Client: How can a small helical binder grip a site where exposed aromatic and aliphatic side chains lie among aspartates and arginines? The target is the methionine sulfoxide reductase MsrB.

Target sequence: MTKTSKDWKTKLTPEQYNVCFLKGTEPPGSGKYYKHAEEGMYVCVVCKNQLFSSDTKYDSGTGWPAFWEIAKASAIKKSEDRSLGMVRTEVTCANCGSHLGHVFDDGPKPTGLRYCINSLALEFIPTGKSPAR

Starting minibinder: GARRRGQKLVANMLPMVLKYIDSRYRALETREARRAFVAEARRMYEGYHAKWKDKDAYKGSADARKVMAAIRRLVEEREREVQ

Modelled complex:
């Protein structure tokens, strides 16, 4: 985490902190944004950086929110994740380093990508609204 | 196409299940909580295995089969730890 403070332990739920700061994964099918379809922007729950537009969200059938594209080129960082004896590509918030999830090459056109993201790492901002502070 | 994307999806989804089980177990602090969770994890493994074992997308993916086996082994290991 490039931005660490005990304030975040008190500002986030334990479940949000586990995902964002401790690289946990929410239970499949449990996330409030898994089937969420409202128009707007998904921002980092920690730093409010814009991460994914609703325009790229789709139902992957996997149990986690899925997006086929990031909101802007600099929204996330990718790194190799070798945990659990596998090699996957972790995605983190480029602004604060919070863990978001992983990206795979099994997604739909036009990108062929699936950003598999924990709802607990996101806050949803409906079109025409401002993020909570 | 769609069939090959389906094989990739199963092979890529199952590691997320494995990650969930591992991370949740590690986050629990008491033997009683861990034992309760391991029972849930066993049911989760059995559900995924039953859902996929006869599907072409799963049977045609060595990677998916390897990850399913890894999930089973993790659950078995954790069951032994909470005995």
């Amino acid at each position: 985490m490039t931005k660490t403070s005990k304030d975040w332990k008190t500002k986030l739920t334990p479940e949000q902190y586990n995902v964002c700061f401790l690289k946990g994964t929410e239970p499949p099918g449990s996330g409030k944004y898994y089937k969420h379809a409202e128009e707007g922007m998904y921002v980092c729950v920690v730093c409010k950086n814009q991460l994914f537009s609703s325009d790229t969200k789709y139902d992957s059938g996997t149990g986690w929110p899925a997006f086929w594209e990031i909101a802007k080129a600099s929204a996330i960082k990718k790194s190799e994740d070798r945990s659990l004896g596998m090699v996957r590509t972790e995605v983190t918030c480029a602004n604060c380093g919070s863990h978001l999830g992983h990206v795979f090459d099994d997604g739909p056109k036009p990108t062929g990508l699936r950003y598999c993201i924990n709802s607990l790492a996101l806050e949803f901002i409906p079109t025409g609204k401002s993020p909570a502070r | 196409g769609a069939r090959r994307r389906g094989q990739k999806l199963v092979a890529n989804m199952l590691p997320m299940v494995l990650k969930y089980i591992d991370s949740r177990y590690r986050a629990l602090e008491t033997r009683e909580a861990r034992r309760a969770f391991v029972a849930e994890a066993r049911r989760m493994y059995e559900g995924y295995h039953a859902k996929w074992k006869d599907k072409d997308a799963y049977k045609g993916s060595a990677d998916a089969r390897k990850v399913m086996a890894a999930i089973r082994r993790l659950v078995e290991e954790r069951e032994r730890e909470v005995q």

Consultant: It has to cover greasy surface while accommodating the charges. Here binder helix 1 does most of that, running from target D106 past W64 and F104 to the T25–P28 loop. All structures and binding effects are a model's plausible guesses, not measurements.

Client: What does K8N/Y20M do in helix 1?

Consultant: Predicted affinity is far lower. Binder K8 forms a salt bridge with target D105, and Y20 lies along the target's T25–P28 loop. The variant has no reliable placement; losing either the charge or the ring could be responsible.

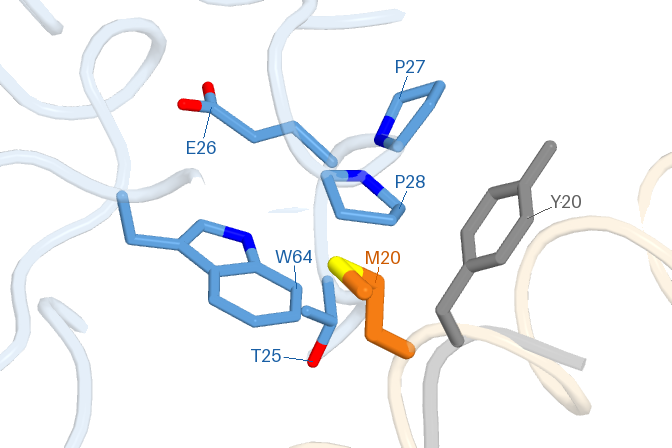
Y20M overlaid on the earlier pose by target T25–P28, with the old side chain gray, the new orange and the target blue. These views use one predicted model apiece and draw its polar contacts as dashes; only those that persist from model to model count as bonds in the text.

Client: And G6R/D63E, in helices 1 and 4?

Consultant: The pair is predicted to be helpful and becomes the incumbent. Neither position holds a steady target contact before or after, so contacts don't explain it. Both swaps may favor helix formation.

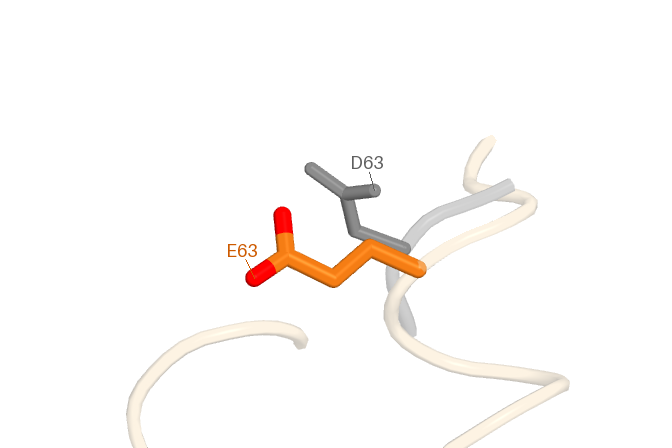
D63E, with no target residue near enough to draw.

Client: What about L9K/V17N in helix 1?

Consultant: By the model, it is much less likely to bind. Binder L9 nestles against target T62, D106 and R114, while V17 grazes target W64. No dependable pose emerges, perhaps because both swaps remove hydrophobic surface.

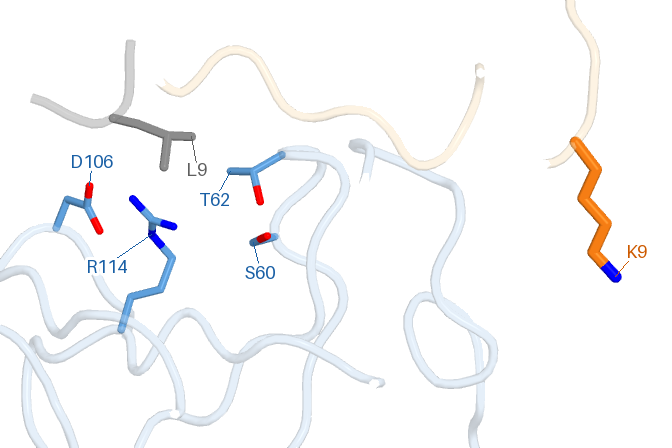
L9K overlaid on the earlier pose near target T62, D106 and R114.

Client: M16E/A27P, in the same helix?

Consultant: Predicted affinity drops. Binder M16 sits among target W64, H102 and F104. Glutamate pairs with target R88 and hydrogen-bonds to H102, but leaves F104. Burying an acid may be costly, and proline, which loses a faint touch on target N18, may distort the helix.

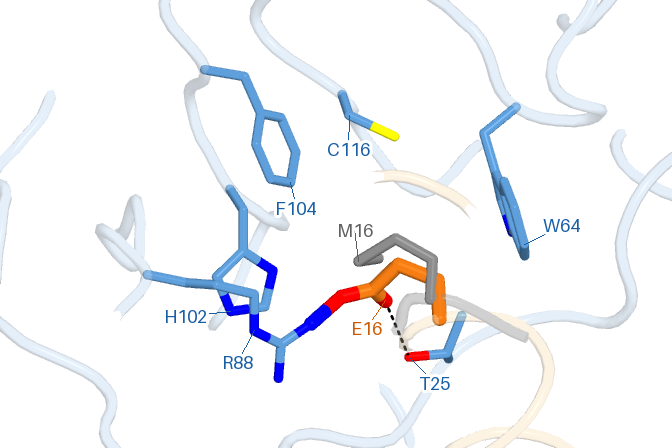
M16E among target W64, R88, H102 and F104.

Client: How does N12Y/S23K fare?

Consultant: It is predicted to be very harmful. On helix 1, N12 meets target F104 and hydrogen-bonds to D106, while binder S23 bonds to the target's T25 backbone. The variant's pose is uncertain; larger side chains may not fit these polar spots.

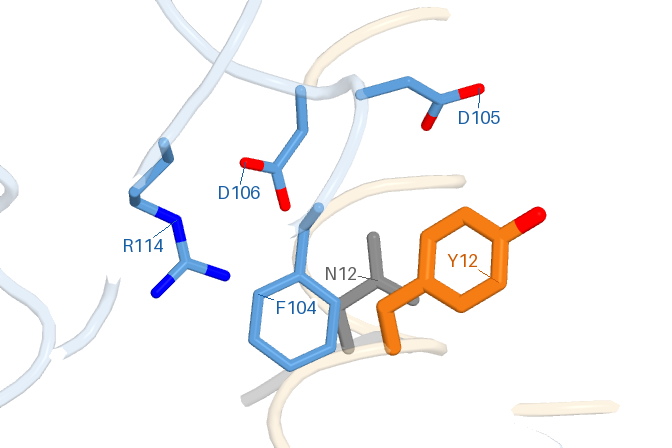
N12Y overlaid on the earlier pose beside target F104 and D106.

Client: And M13V/K19Y, midway along helix 1?

Consultant: Binding is less likely, by the model. Valine keeps methionine's contact with target T62. Tyrosine retains only target L84, giving up lysine's hydrogen bonds to target H99 and the K23 backbone. Binder S23 also loses its hydrogen bond, so weaker polar anchoring is a possible cause.

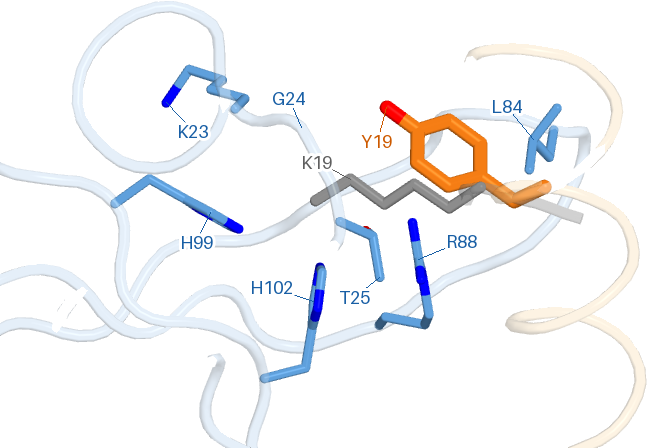
K19Y near target K23, L84 and H99.

Client: What of L18W/Y20R?

Consultant: Predicted affinity falls sharply. Binder L18 rests on target L84, and Y20 covers the loop holding target P27 and P28. The variant cannot be placed reliably. Prolines often favor aromatic partners, though tryptophan's bulk could also be the trouble.

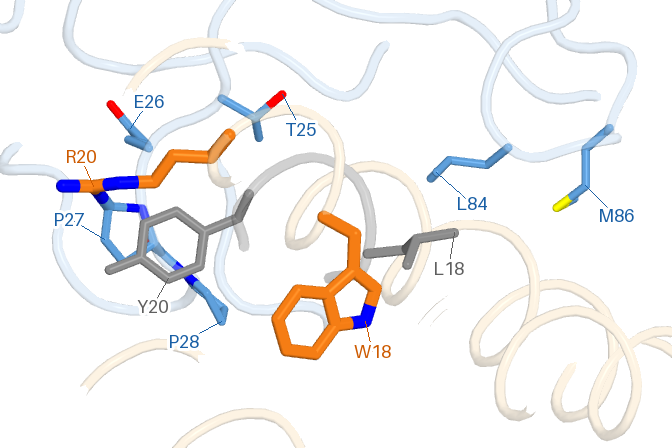
Y20R and L18W with target T25–P28, L84 and M86.

Client: K19R/Y48T, in helices 1 and 2?

Consultant: This is predicted to be harmful. Arginine adds a salt bridge to target D81 and hydrogen bonds to T25 and S83, but approaches the target's positive R88. Threonine loses a light touch on target P28. Binder M16 also leaves target F104, and S23 loses its hydrogen bond; these losses may outweigh the gains.

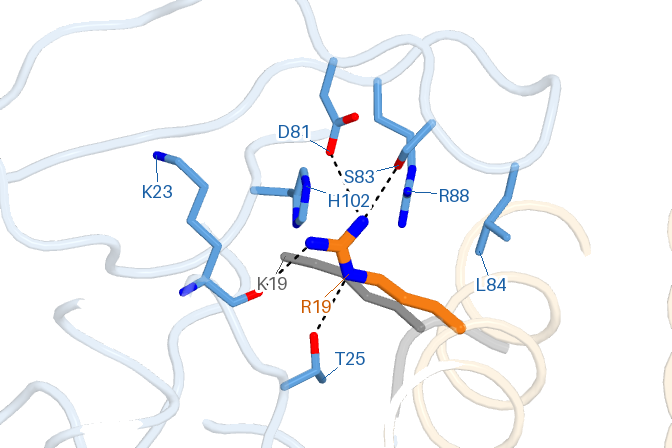
K19R near target D81, S83 and R88.

Client: And R5K/L9F, early in helix 1?

Consultant: Predicted affinity is lower. Lysine loses arginine's hold on target D106 and the G107 backbone. Phenylalanine keeps target T62 but not D106 or R114, suggesting that this end of the helix loosens.

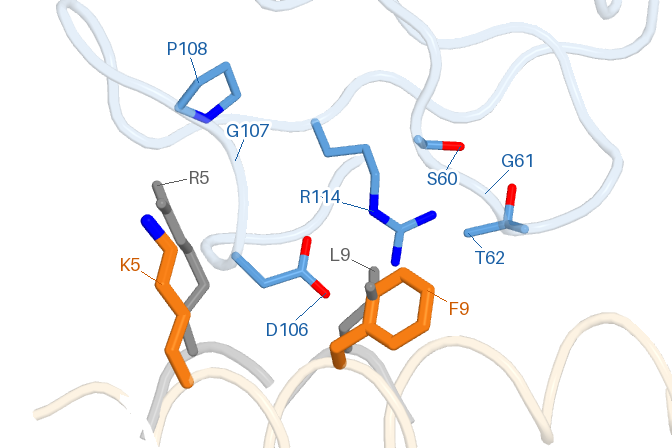
L9F and R5K near target T62, D106, G107 and R114.

Client: What about M13E/A64V, in helices 1 and 4?

Consultant: The model makes binding far less likely. Glutamate still touches target T62, and position 64 has no steady contact either way. Binder R5 slips off target D106, and K19 nears target R88. These shifts hardly explain so large a drop; partly burying a charge might.

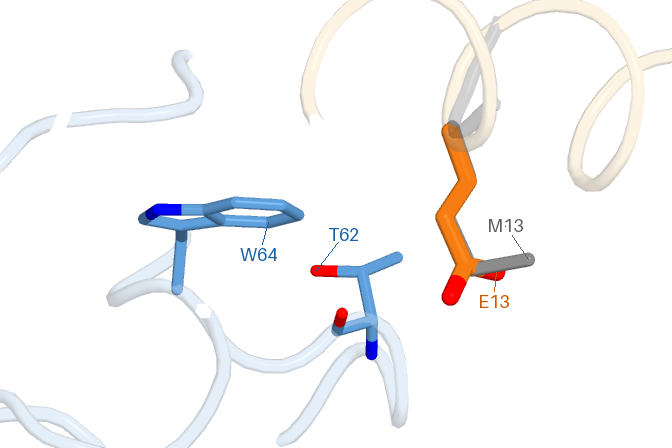
M13E beside target T62 and W64.

Client: And P15Y/K66E, in those same helices?

Consultant: Predicted affinity is much higher, making this the incumbent. Proline touches target M86 and R88; tyrosine keeps both, reaches H102 and F104, and hydrogen-bonds to D81. Binder N12 gains a bond to target R88, and K19 trades its bonds to target K23 and H99 for a salt bridge with D81. A ring with a polar tip seems suited to this mixed patch, and removing proline may steady the helix. Binder E66 makes no steady contact, but its contribution cannot be separated.

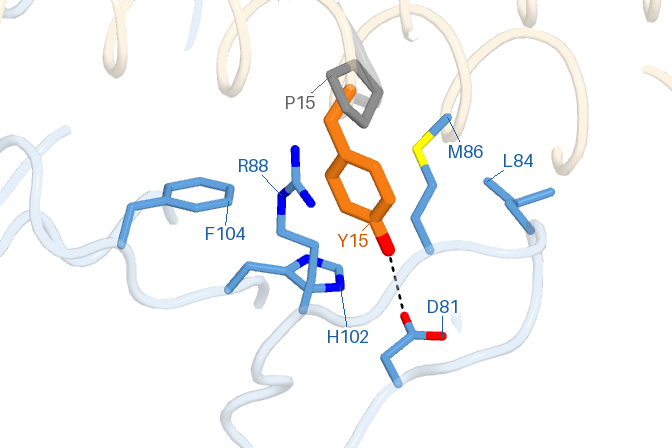
P15Y among target D81, M86, R88, H102 and F104.

Client: How about A27L/E63D?

Consultant: It is predicted to be harmless, without displacing the incumbent. Leucine makes fuller contact with target N18, to no evident benefit. Binder E63 now forms a salt bridge with target R88, which aspartate preserves.

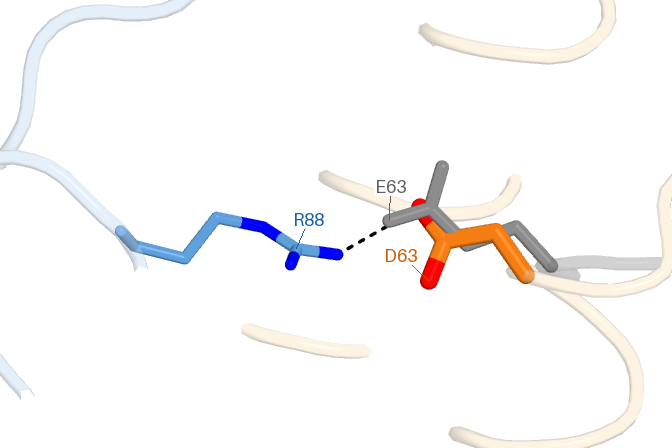
E63D beside target R88.

Client: K19A/Y20F?

Consultant: Predicted affinity is about the same. Alanine gives up lysine's links to target D81 and S83, while binder Y15 gains contacts with target L84 and H102, possibly compensating. Phenylalanine covers the same target loop as tyrosine, suggesting that the ring matters more than the hydroxyl.

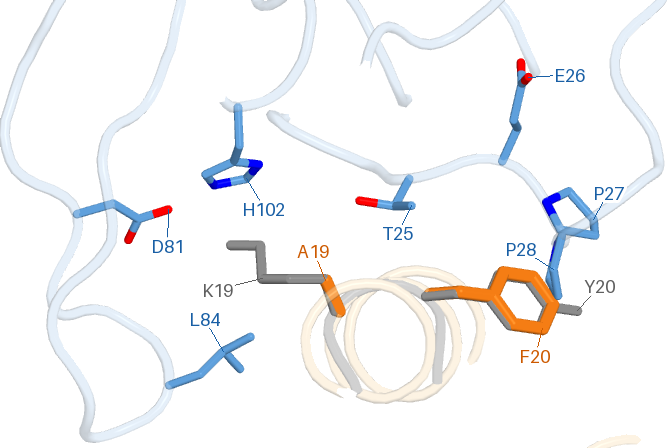
Y20F and K19A with target T25–P28, D81 and L84.

Client: What does N12K/D22L do in helix 1?

Consultant: It is less likely to bind, by the model. Lysine loses asparagine's hydrogen bonds to target R88 and D106 and puts positive charge beside that arginine, a plausible penalty. Leucine only skims target L84, which binder D22 leans against.

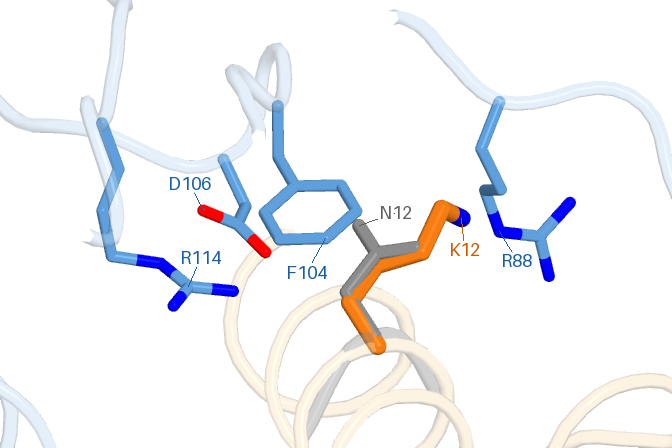
N12K near target R88, F104 and D106.

Client: And L9E/K19R?

Consultant: Predicted affinity hardly moves. Glutamate still meets target T62 and D106, despite the latter's like charge, but loses R114. Arginine keeps the bridge to target D81. So leucine is not indispensable at binder position 9, and K19R's earlier showing may reflect its partner swap or the older incumbent.

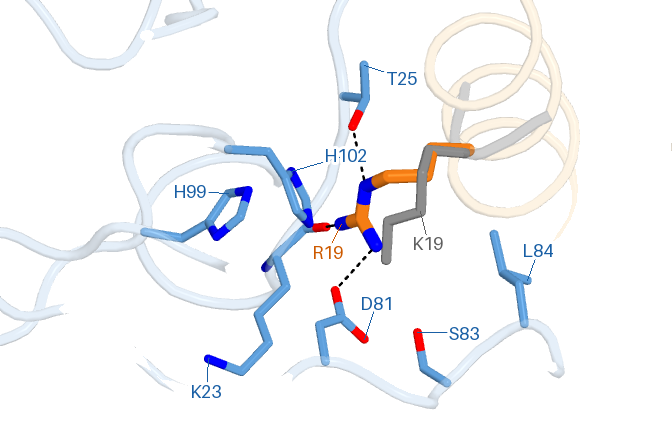
K19R near target K23, T25, D81 and L84.

Client: Q7N/K19L, both in helix 1?

Consultant: These swaps are predicted to be harmless. Position 7 has no steady contact either way. Leucine exchanges lysine's polar bonds for packing against target T25 and L84, again suggesting that the salt bridge is dispensable.

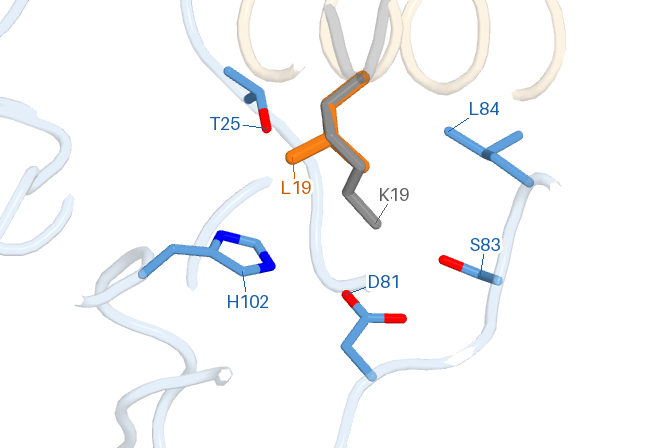
K19L beside target T25, D81 and L84.

Client: What about M16R/A27S?

Consultant: By the model, binding is about as likely, and the incumbent stays. Like methionine, arginine lies against target W64, F104 and C116, and it hydrogen-bonds to H102 and N118. Its long, positive side chain may suit aromatic neighbors better than glutamate does. Serine, like alanine, just brushes target N18.

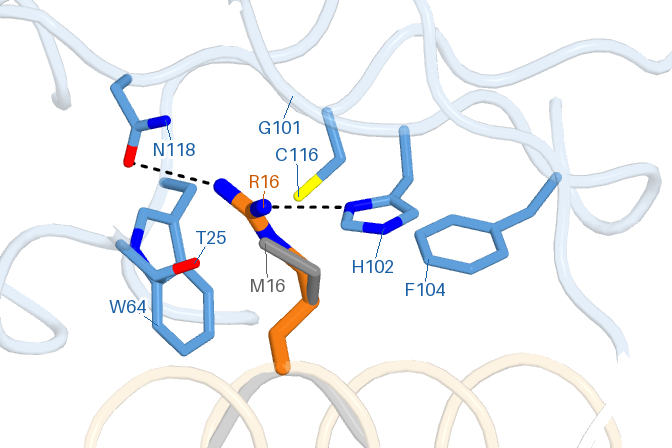
M16R among target W64, H102, F104, C116 and N118.

Client: Which design comes out best?

Consultant: The one carrying G6R/P15Y/D63E/K66E, with predicted affinity far above the start and a confidently modelled interface.

Final sequence: GARRRRQKLVANMLYMVLKYIDSRYRALETREARRAFVAEARRMYEGYHAKWKDKDAYKGSAEAREVMAAIRRLVEEREREVQ

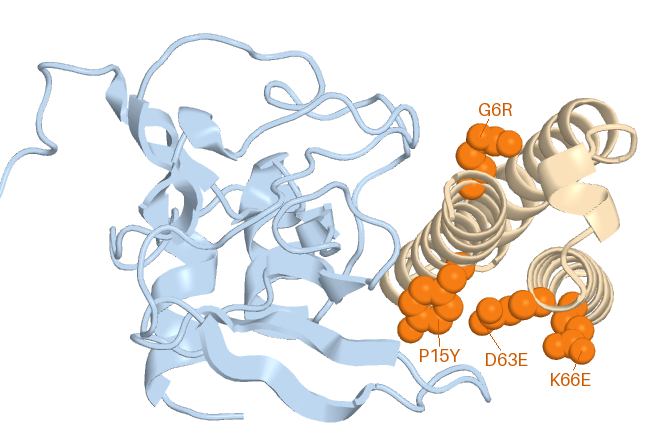
The final complex, with the target pale blue, the binder pale orange and the changed side chains as orange spheres.

Client: So what does this target want from a binder?

Consultant: The predictions favor one helix carrying most of the interface, though paired swaps make each assignment tentative. At its center they favor tyrosine at 15, spanning target D81, H102 and F104, and a long methionine or arginine at 16 against target W64. Position 20 suits an aromatic ring over the target's proline loop.

Around these, they favor small hydrogen-bonding residues at binder positions 12 and 23, arginine at 5 by target D106, leucine or glutamate at 9 and methionine at 13 over target T62, and an acid at 63 facing target R88. With binder Y15 present, position 19 accepts lysine, arginine, alanine or leucine.

They argue against acids at binder positions 13 and 16, lysine or an aromatic ring at 9 or 12, proline at 15, and losing the ring at 20.